Target, a bacterial HYD1 signature containing ADP-ribosyltransferase family protein: MAEDTDKNENPETLYHYTNAEGQKAILESQKLKPSLKEQNPQDARYGDGQYLTDIKPNTKSKPQISRALVGLPYHGARFSHYIEIDVKDLDVQEGRKHVYVVKNDEDLDLSERIVSSGENTK

Starting minibinder, 92 residues: GEKELKKLFKKVDKIAKKSKNLKEFKKNMKKFLRKNRKKIKRLLKNEEVVDEFLYEAHQFVKKHGIPYKSKDYLLDMMKEIEKEVQKIVNSQ

Predicted starting complex, target first:
């Protein structure tokens, strides 16, 4: 069996971190809006799309997630809740460590892609 | 240990509560940090605790509705506080 070959590929699931209200809205709509460079270039540094991470829930605190994803610890309130998303067959590109972009200029339909969701309690 | 860290956060909360604007908060925080250098260095012993301290300080500014001109001004003030914290924790 090819036991060693899986370690070098992008994960098949990635996480979207948000606050409680954002999580609720996404779970109700089953859609994730893209970050668009024209609306806010700081939120779309690696192009238009859905920004996701490989940081697993409960492994980093909110300010640590903030530091990793936005470079500053102050935005931890945005990283209190998560949605794990199946990104198989999507155009996913790593922008930098921990930061992945699903290349897309439209909402991502999550109706068949939500794997789990919850609160980051670390 | 952890009781002392909770007391530290409580003092920062009080500073935010009494501060009327970001200039006052920054001034009061720098004074507080300098007055308590030994305690700060002992309690903020690693990057995770420093990041949590900075995050909580930022949250206390929001909690007490301290007015600020823009997001950039708030972030610049927080960067100055971070520099002071780093100076203390990295001092020998």
């Amino acid at each position: 069996m090819a036991e060693d070959t899986d370690k070098n590929e992008n994960p098949e699931t990635l996480y979207h971190y948000t606050n409680a209200e954002g999580q609720k809205a996404i779970l109700e709509s089953q859609k994730l809006k893209p970050s668009l460079k024209e609306q806010n270039p700081q939120d779309a540094r690696y192009g238009d799309g859905q920004y996701l991470t490989d940081i697993k829930p409960n492994t980093k605190s909110k300010p640590q997630i903030s530091r990793a994803l936005v470079g500053l610890p102050y935005h931890g309130a945005r990283f209190s809740h998560y949605i794990e998303i199946d990104v198989k067959d999507l155009d996913v590109q790593e922008g930098r460590k921990h930061v992945y972009v699903v290349k897309n200029d439209e909402d991502l339909d999550l109706s068949e892609r939500i794997v789990s969701s919850g609160e980051n309690t670390k | 240990g952890e009781k002392e860290l909770k007391k530290l956060f409580k003092k920062v909360d009080k500073i935010a509560k009494k501060s009327k604007n970001l200039k006052e908060f920054k001034k009061n925080m720098k004074k507080f940090l300098r007055k308590n250098r030994k305690k700060i260095k002992r309690l903020l012993k690693n990057e995770e605790v420093v990041d949590e301290f900075l995050y909580e300080a930022h949250q206390f500014v929001k909690k007490h509705g301290i007015p600020y001109k823009s997001k950039d001004y708030l972030l610049d003030m927080m960067k100055e506080i971070e520099k002071e914290v780093q100076k203390i924790v990295n001092s020998q």

The site spans a target helix carrying P63, Q64 and R67 and the nearby stretch from P73 to G76. From the binder's helix 3, E48 rests on Q64, D51 forms a salt bridge with R67, L54 lies against P73 and Y74, and Y55 covers P63, Y74 and G76. Binder H58 hydrogen-bonds to the Y74 backbone. From helix 4, L75, M78 and E82 also meet target Y74, and E82 pairs with R67.

All structures and effects here come from comparing computed models, not from measurements. Each mutant is built from and compared with the reference, the best design up to that point.

What does Y55F+Q59E do to the starting design? Predicted affinity increases, and this mutant becomes the reference. Without its hydroxyl, the ring at binder position 55 keeps its contacts with target P63, Y74 and G76 and adds K62. E59 only grazes target Y74, as the glutamine did, and now brushes A77 too. Because the mutations arrive together, neither can be credited alone.

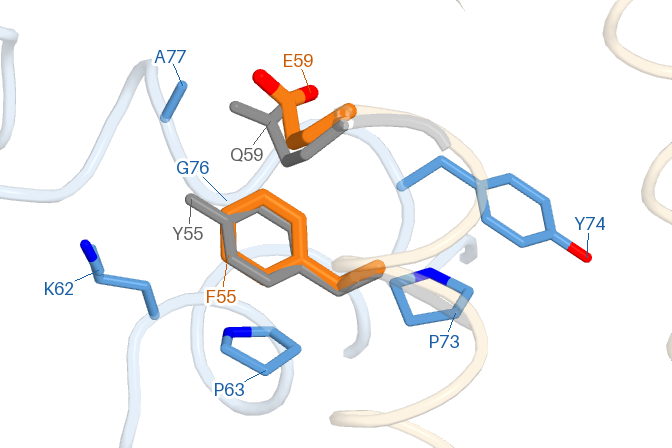
Y55F+Q59E near target K62, P63, Y74, G76 and A77, with old side chains in gray, new ones in orange and target residues in blue. Dashes in these pictures mark polar contacts in a single prediction; the discussion ignores those that don't recur across predictions.

How does H58V compare with this reference? The modelled interaction gets weaker. Valine still touches target Y74, but its side chain cannot hydrogen-bond to that residue's backbone. Binder F55 also loses contact with Y74, while binder E47 gains a salt bridge with target R67. The looser hold on Y74 may outweigh the new charge pair.

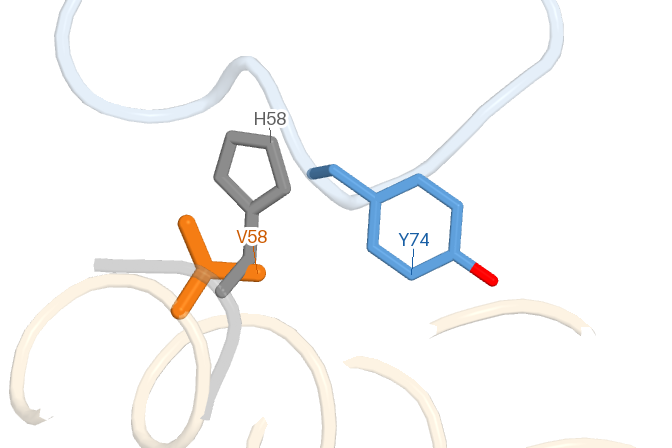
H58V beside target Y74.

What happens with E59Y? Predicted affinity decreases sharply. The glutamate only skims target Y74 and A77, yet with tyrosine there the binder cannot be placed reliably. A bulky ring may not suit this edge, or the negative charge may matter, but such light contacts do not explain the size of the loss.

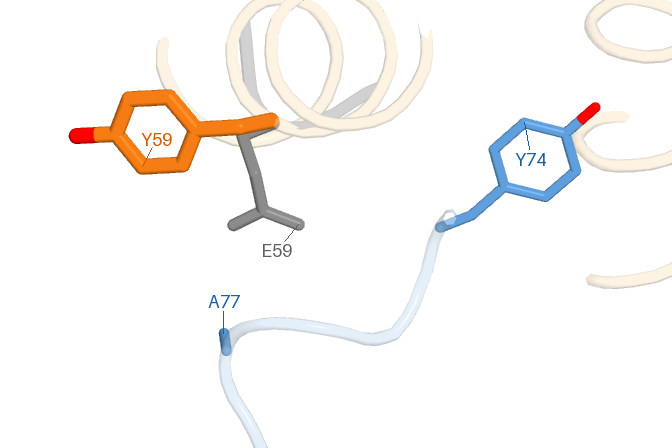
E59Y laid onto the earlier design's pose, with target Y74 and A77.

How does E52M+M78L fare? It is expected to be a much weaker binder, and its position on the target is uncertain. In the reference, binder E52 just reaches target P63 and binder M78 rests against target Y74. Removing a charge or placing a branched side chain beside the tyrosine could each be responsible.

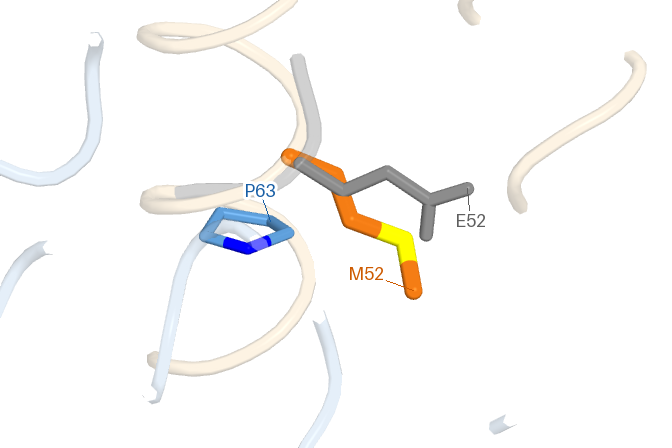
E52M beside target P63.

What is the effect of E48K? It is predicted to impair binding, and no dependable pose emerges. The original glutamate lies against target Q64, on a surface that also carries the basic K62 and R67. Reversing the charge plausibly makes the binder a poorer electrostatic match.

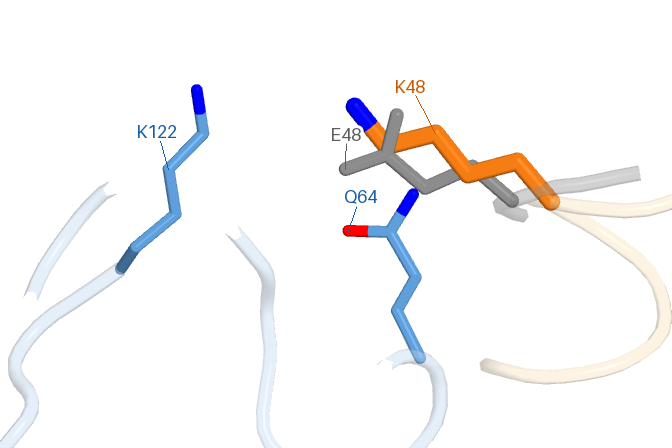
E48K with target Q64 and K122.

What follows from E52G? The modelled interaction weakens. Position 52 has only a glancing contact with target P63 either way, but binder H58 loses its hydrogen bond to the target Y74 backbone. Glycine tends to destabilize helices, so the cost may come from a less steady helix 3, or from the lost charge.

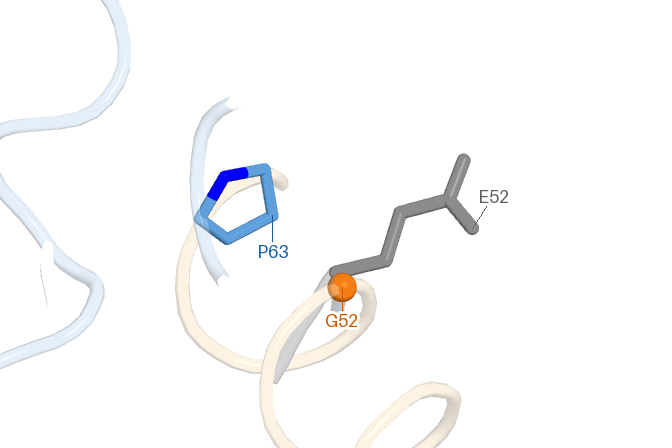
E52G beside target P63.

Where does D51E+F55I leave the design? Predicted affinity decreases greatly, and the complex has no trustworthy arrangement. In the reference, D51 pairs with target R67 and touches P73, while F55 spreads over K62, P63, Y74 and G76. Glutamate keeps the charge but reaches farther, and isoleucine is hydrophobic but lacks a flat ring. Either change of shape could spoil the fit.

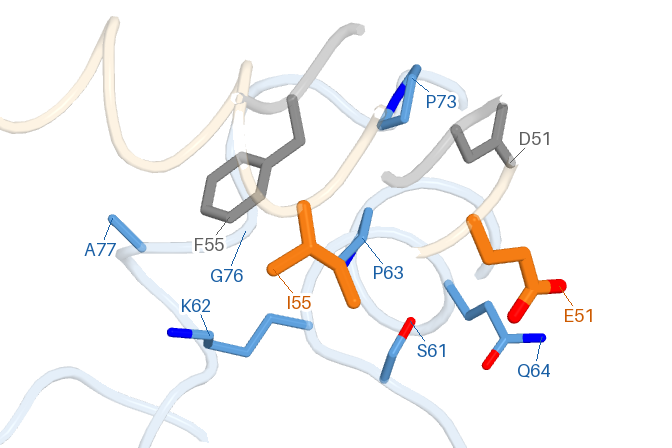
D51E+F55I laid onto the earlier design's pose, near target K62, P63, Q64, P73 and G76.

What about L54R+E82Q? Together they are predicted to impair binding severely, leaving the pose unresolved. L54 normally rests on target Y74, and E82 both hydrogen-bonds to that tyrosine and pairs with target R67. Adding a positive charge and removing a negative one near R67 is probably unfavorable, though the two effects cannot be separated here.

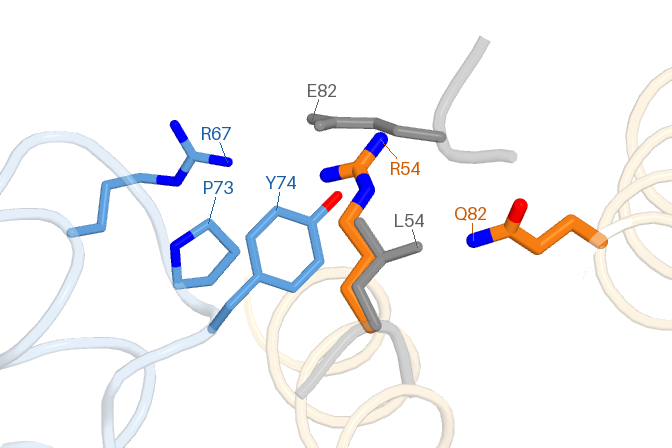
L54R+E82Q with target R67, P73 and Y74.

Does A57I change anything? The modelled interaction gets stronger, and A57I joins Y55F+Q59E in the reference. Neither alanine nor isoleucine makes a lasting contact with the target, so the contacts do not account for the gain. The larger side chain may support helix 3 from within the binder.

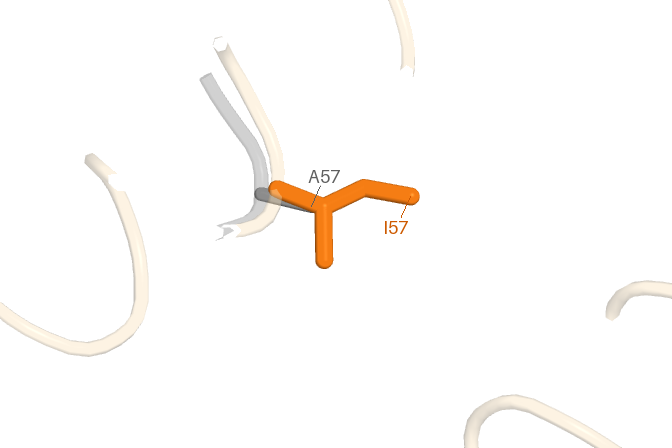
A57I, with no target residue close enough to be drawn.

What does H58V do now that I57 is present? Predicted affinity is essentially unchanged, and the reference keeps H58. Valine again gives up the hydrogen bond to the target Y74 backbone while staying against that residue, but this time no other contact is lost. The value of this bond seems to depend on the rest of the binder.

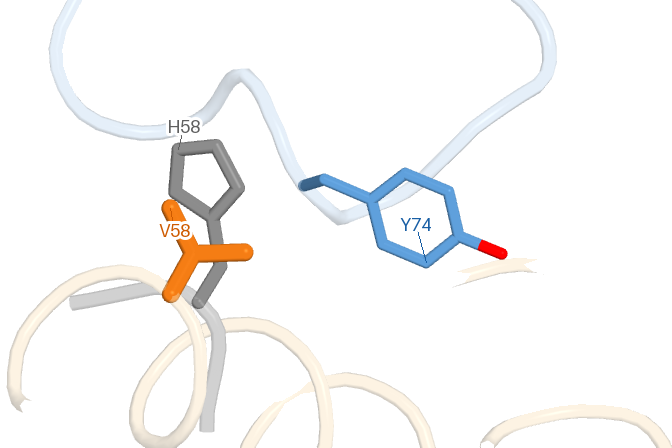
H58V next to target Y74.

How does the design respond to D51M? This mutant is expected to be a far weaker binder, with no well-defined placement. Aspartate forms a salt bridge with target R67 while lying against P73. Methionine is longer and uncharged, so it cannot supply that bridge. Since the D51E mutant also fares poorly, albeit with a second mutation, both charge and length may matter.

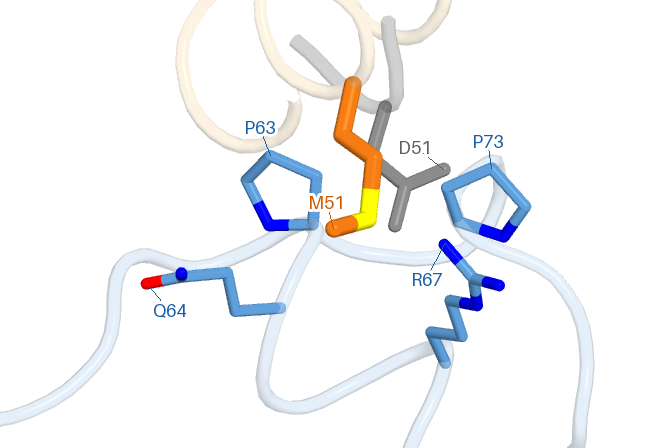
D51M among target P63, Q64, R67 and P73.

What comes of H58F+E82S? The modelled interaction stays about as strong, so the reference stands. F58 contacts target Y74 without the backbone hydrogen bond, S82 gives up the glutamate's links to target R67 and Y74, and binder L54 loses touch with Y74. The contacts do not show why these losses cost so little, although the phenyl ring might compensate.

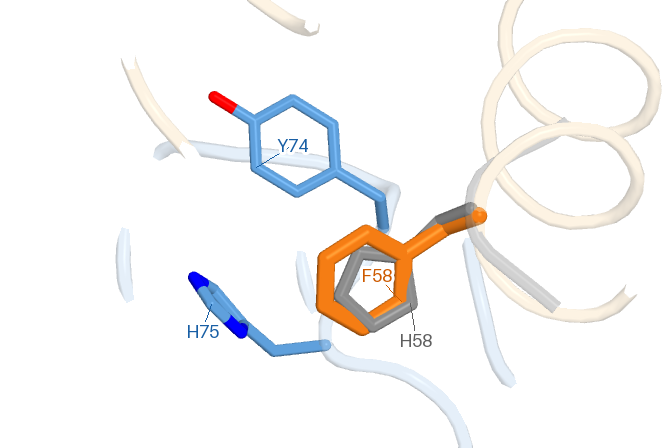
H58F with target Y74 and H75.

What is the result of E82D? Predicted affinity increases substantially, and the mutation is carried into the reference. Aspartate drops the salt bridge with target R67, but keeps the hydrogen bond to Y74 and now also sits snugly against that residue. Binder D51 gains closer packing with R67. The shorter acid appears to fit better beside the tyrosine, and a salt bridge from this position seems dispensable.

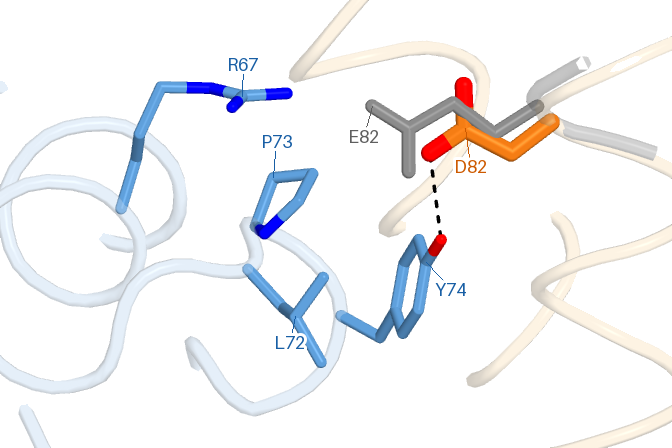
E82D with target R67, L72, P73 and Y74.

How does L75I perform? It is expected to be a weaker binder. The binder's leucine contacts target Y74, whereas isoleucine contacts target H75 instead. The two side chains are the same size but branch at different carbons, which probably suffices to take some cover away from the tyrosine.

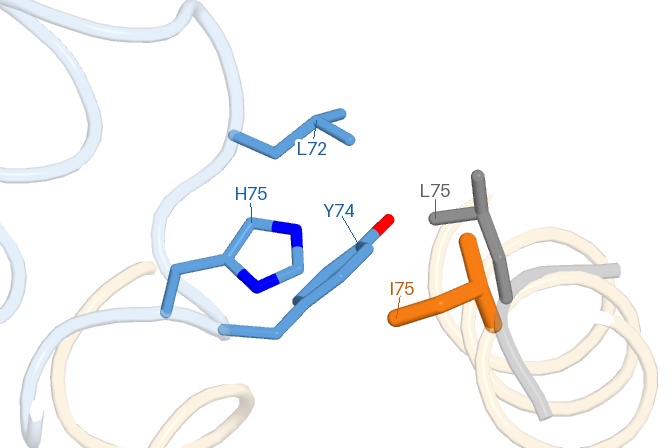
Binder L75I with target L72, Y74 and H75.

What happens with L54K? The modelled interaction gets much weaker. Lysine still lies along target P73 and Y74, as leucine does, but brings a positive charge close to target R67. Binder D82 loses its packing against Y74, although binder F55 gains some. Repulsion from R67 is the likely cause, and would also fit the earlier L54R+E82Q result.

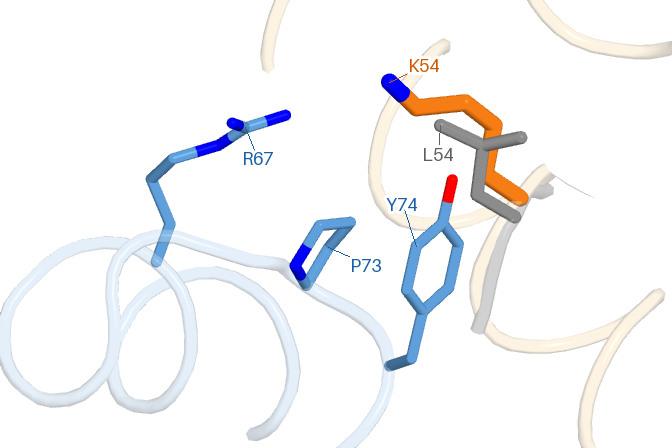
L54K with target R67, P73 and Y74.

How does F55Y+H58F compare? The pair is predicted to impair binding. Y55 adds a hydrogen bond to target K62 and keeps contact with P63 and G76, but no longer reaches A77. F58 stays against target Y74 without bonding to its backbone, and binder L75 loses contact with Y74. This mutant alone cannot tell us which mutation carries the cost.

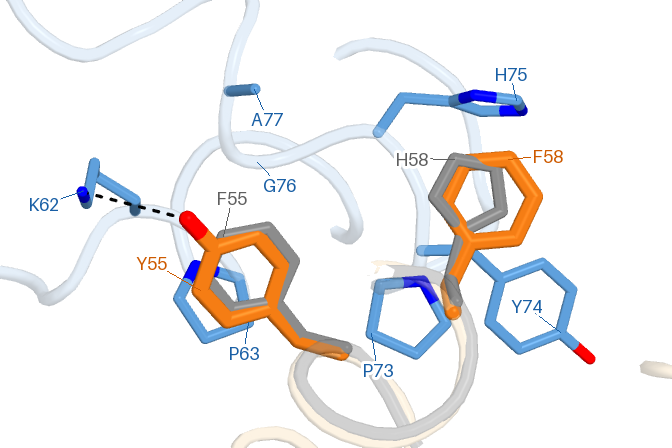
F55Y+H58F near target K62, P63, Y74, G76 and A77.

And F55Y by itself? Predicted affinity holds about level, and the reference retains F55. Tyrosine again gains the hydrogen bond to target K62 and gives up A77, so either ring seems to serve. The preceding loss therefore points to H58F, at least alongside Y55. The result also cautions against attributing the first mutant's gain to Y55F alone.

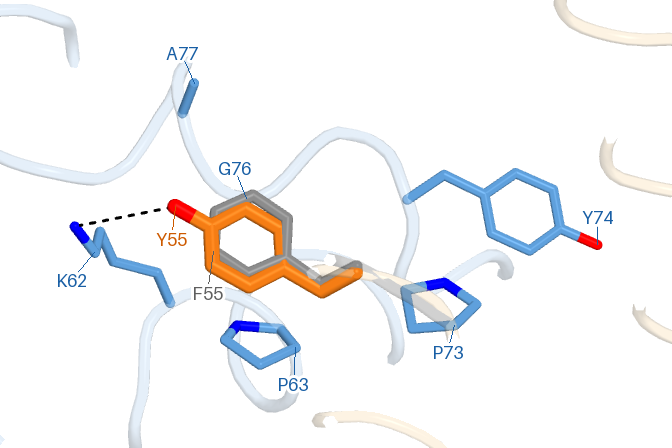
F55Y near target K62, P63, G76 and A77.

What does F55G do? Predicted affinity decreases steeply, and the binder has no reliable position on the target. Glycine removes the whole ring that covers target K62, P63, G76 and A77. It probably leaves this patch bare, and may loosen helix 3 as well.

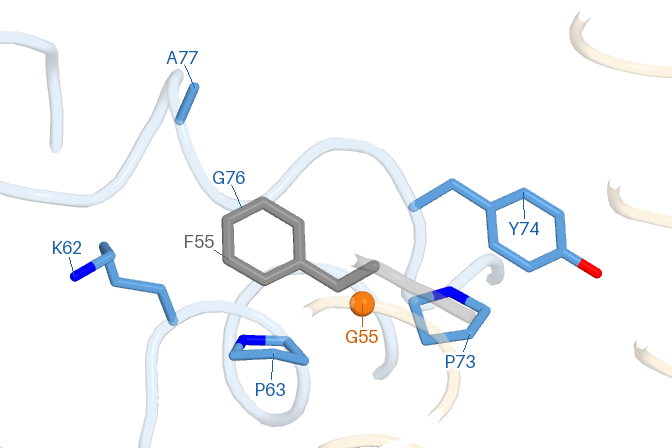
F55G near target K62, P63, G76 and A77.

How does E48G+F55V fare? It is expected to be a much weaker binder, again without a credible pose. In the reference, E48 touches target Q64 and forms a salt bridge with K122, neither of which a glycine has a side chain to do. Valine is likely too small to replace the ring over target K62, P63, G76 and A77. Both changes fit earlier losses at these positions, but their shares are unknown.

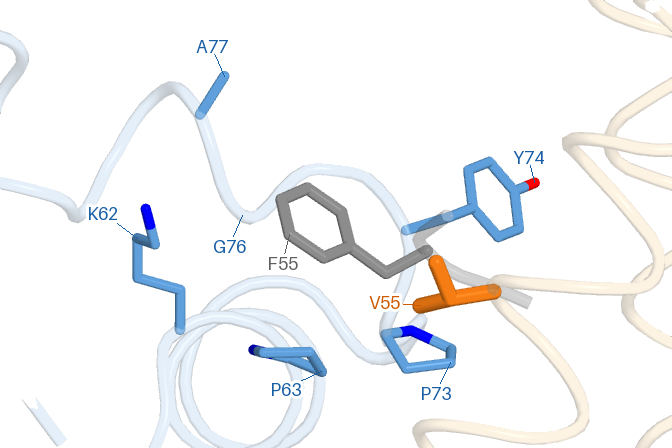
F55V near target K62, P63, G76 and A77.

The best design overall carries Y55F+A57I+Q59E+E82D. It is expected to be a much stronger binder than the starting design, and its interface is modelled with confidence.

Final sequence: GEKELKKLFKKVDKIAKKSKNLKEFKKNMKKFLRKNRKKIKRLLKNEEVVDEFLFEIHEFVKKHGIPYKSKDYLLDMMKEIDKEVQKIVNSQ

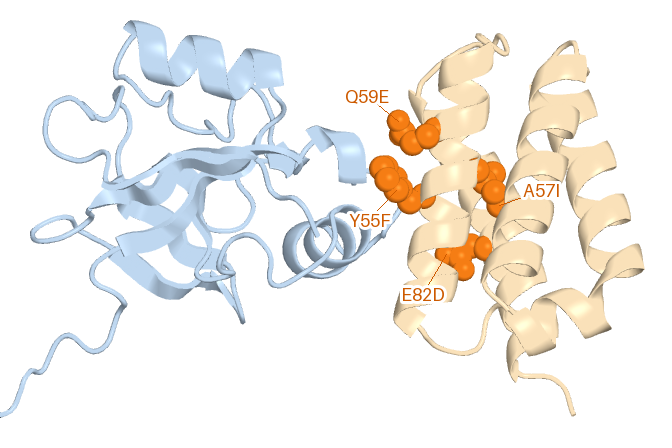
The whole final complex, with the target in pale blue, the binder in pale orange and side chains that differ from the start as orange spheres.

The predictions favor a binder that surrounds target Y74. Hydrophobic L54, L75 and M78 lie against it, H58 bonds to its backbone, and a short acid at binder position 82 both hydrogen-bonds to it and packs against it. Histidine is the safest choice at 58, though some backgrounds tolerate its replacement. Binder position 55 needs an aromatic ring, phenylalanine or tyrosine, over target K62, P63 and G76.

The models also favor acids facing the target's basic residues: binder D51 and E47 pair with R67, and E48 with K122. Away from direct contact, isoleucine is preferred to alanine at binder position 57. The changes to avoid, on these predictions, are positive charge at binder positions 48 and 54, loss of the aspartate at 51, glycine at 52, small or branched side chains at 55, tyrosine at 59 and isoleucine at 75.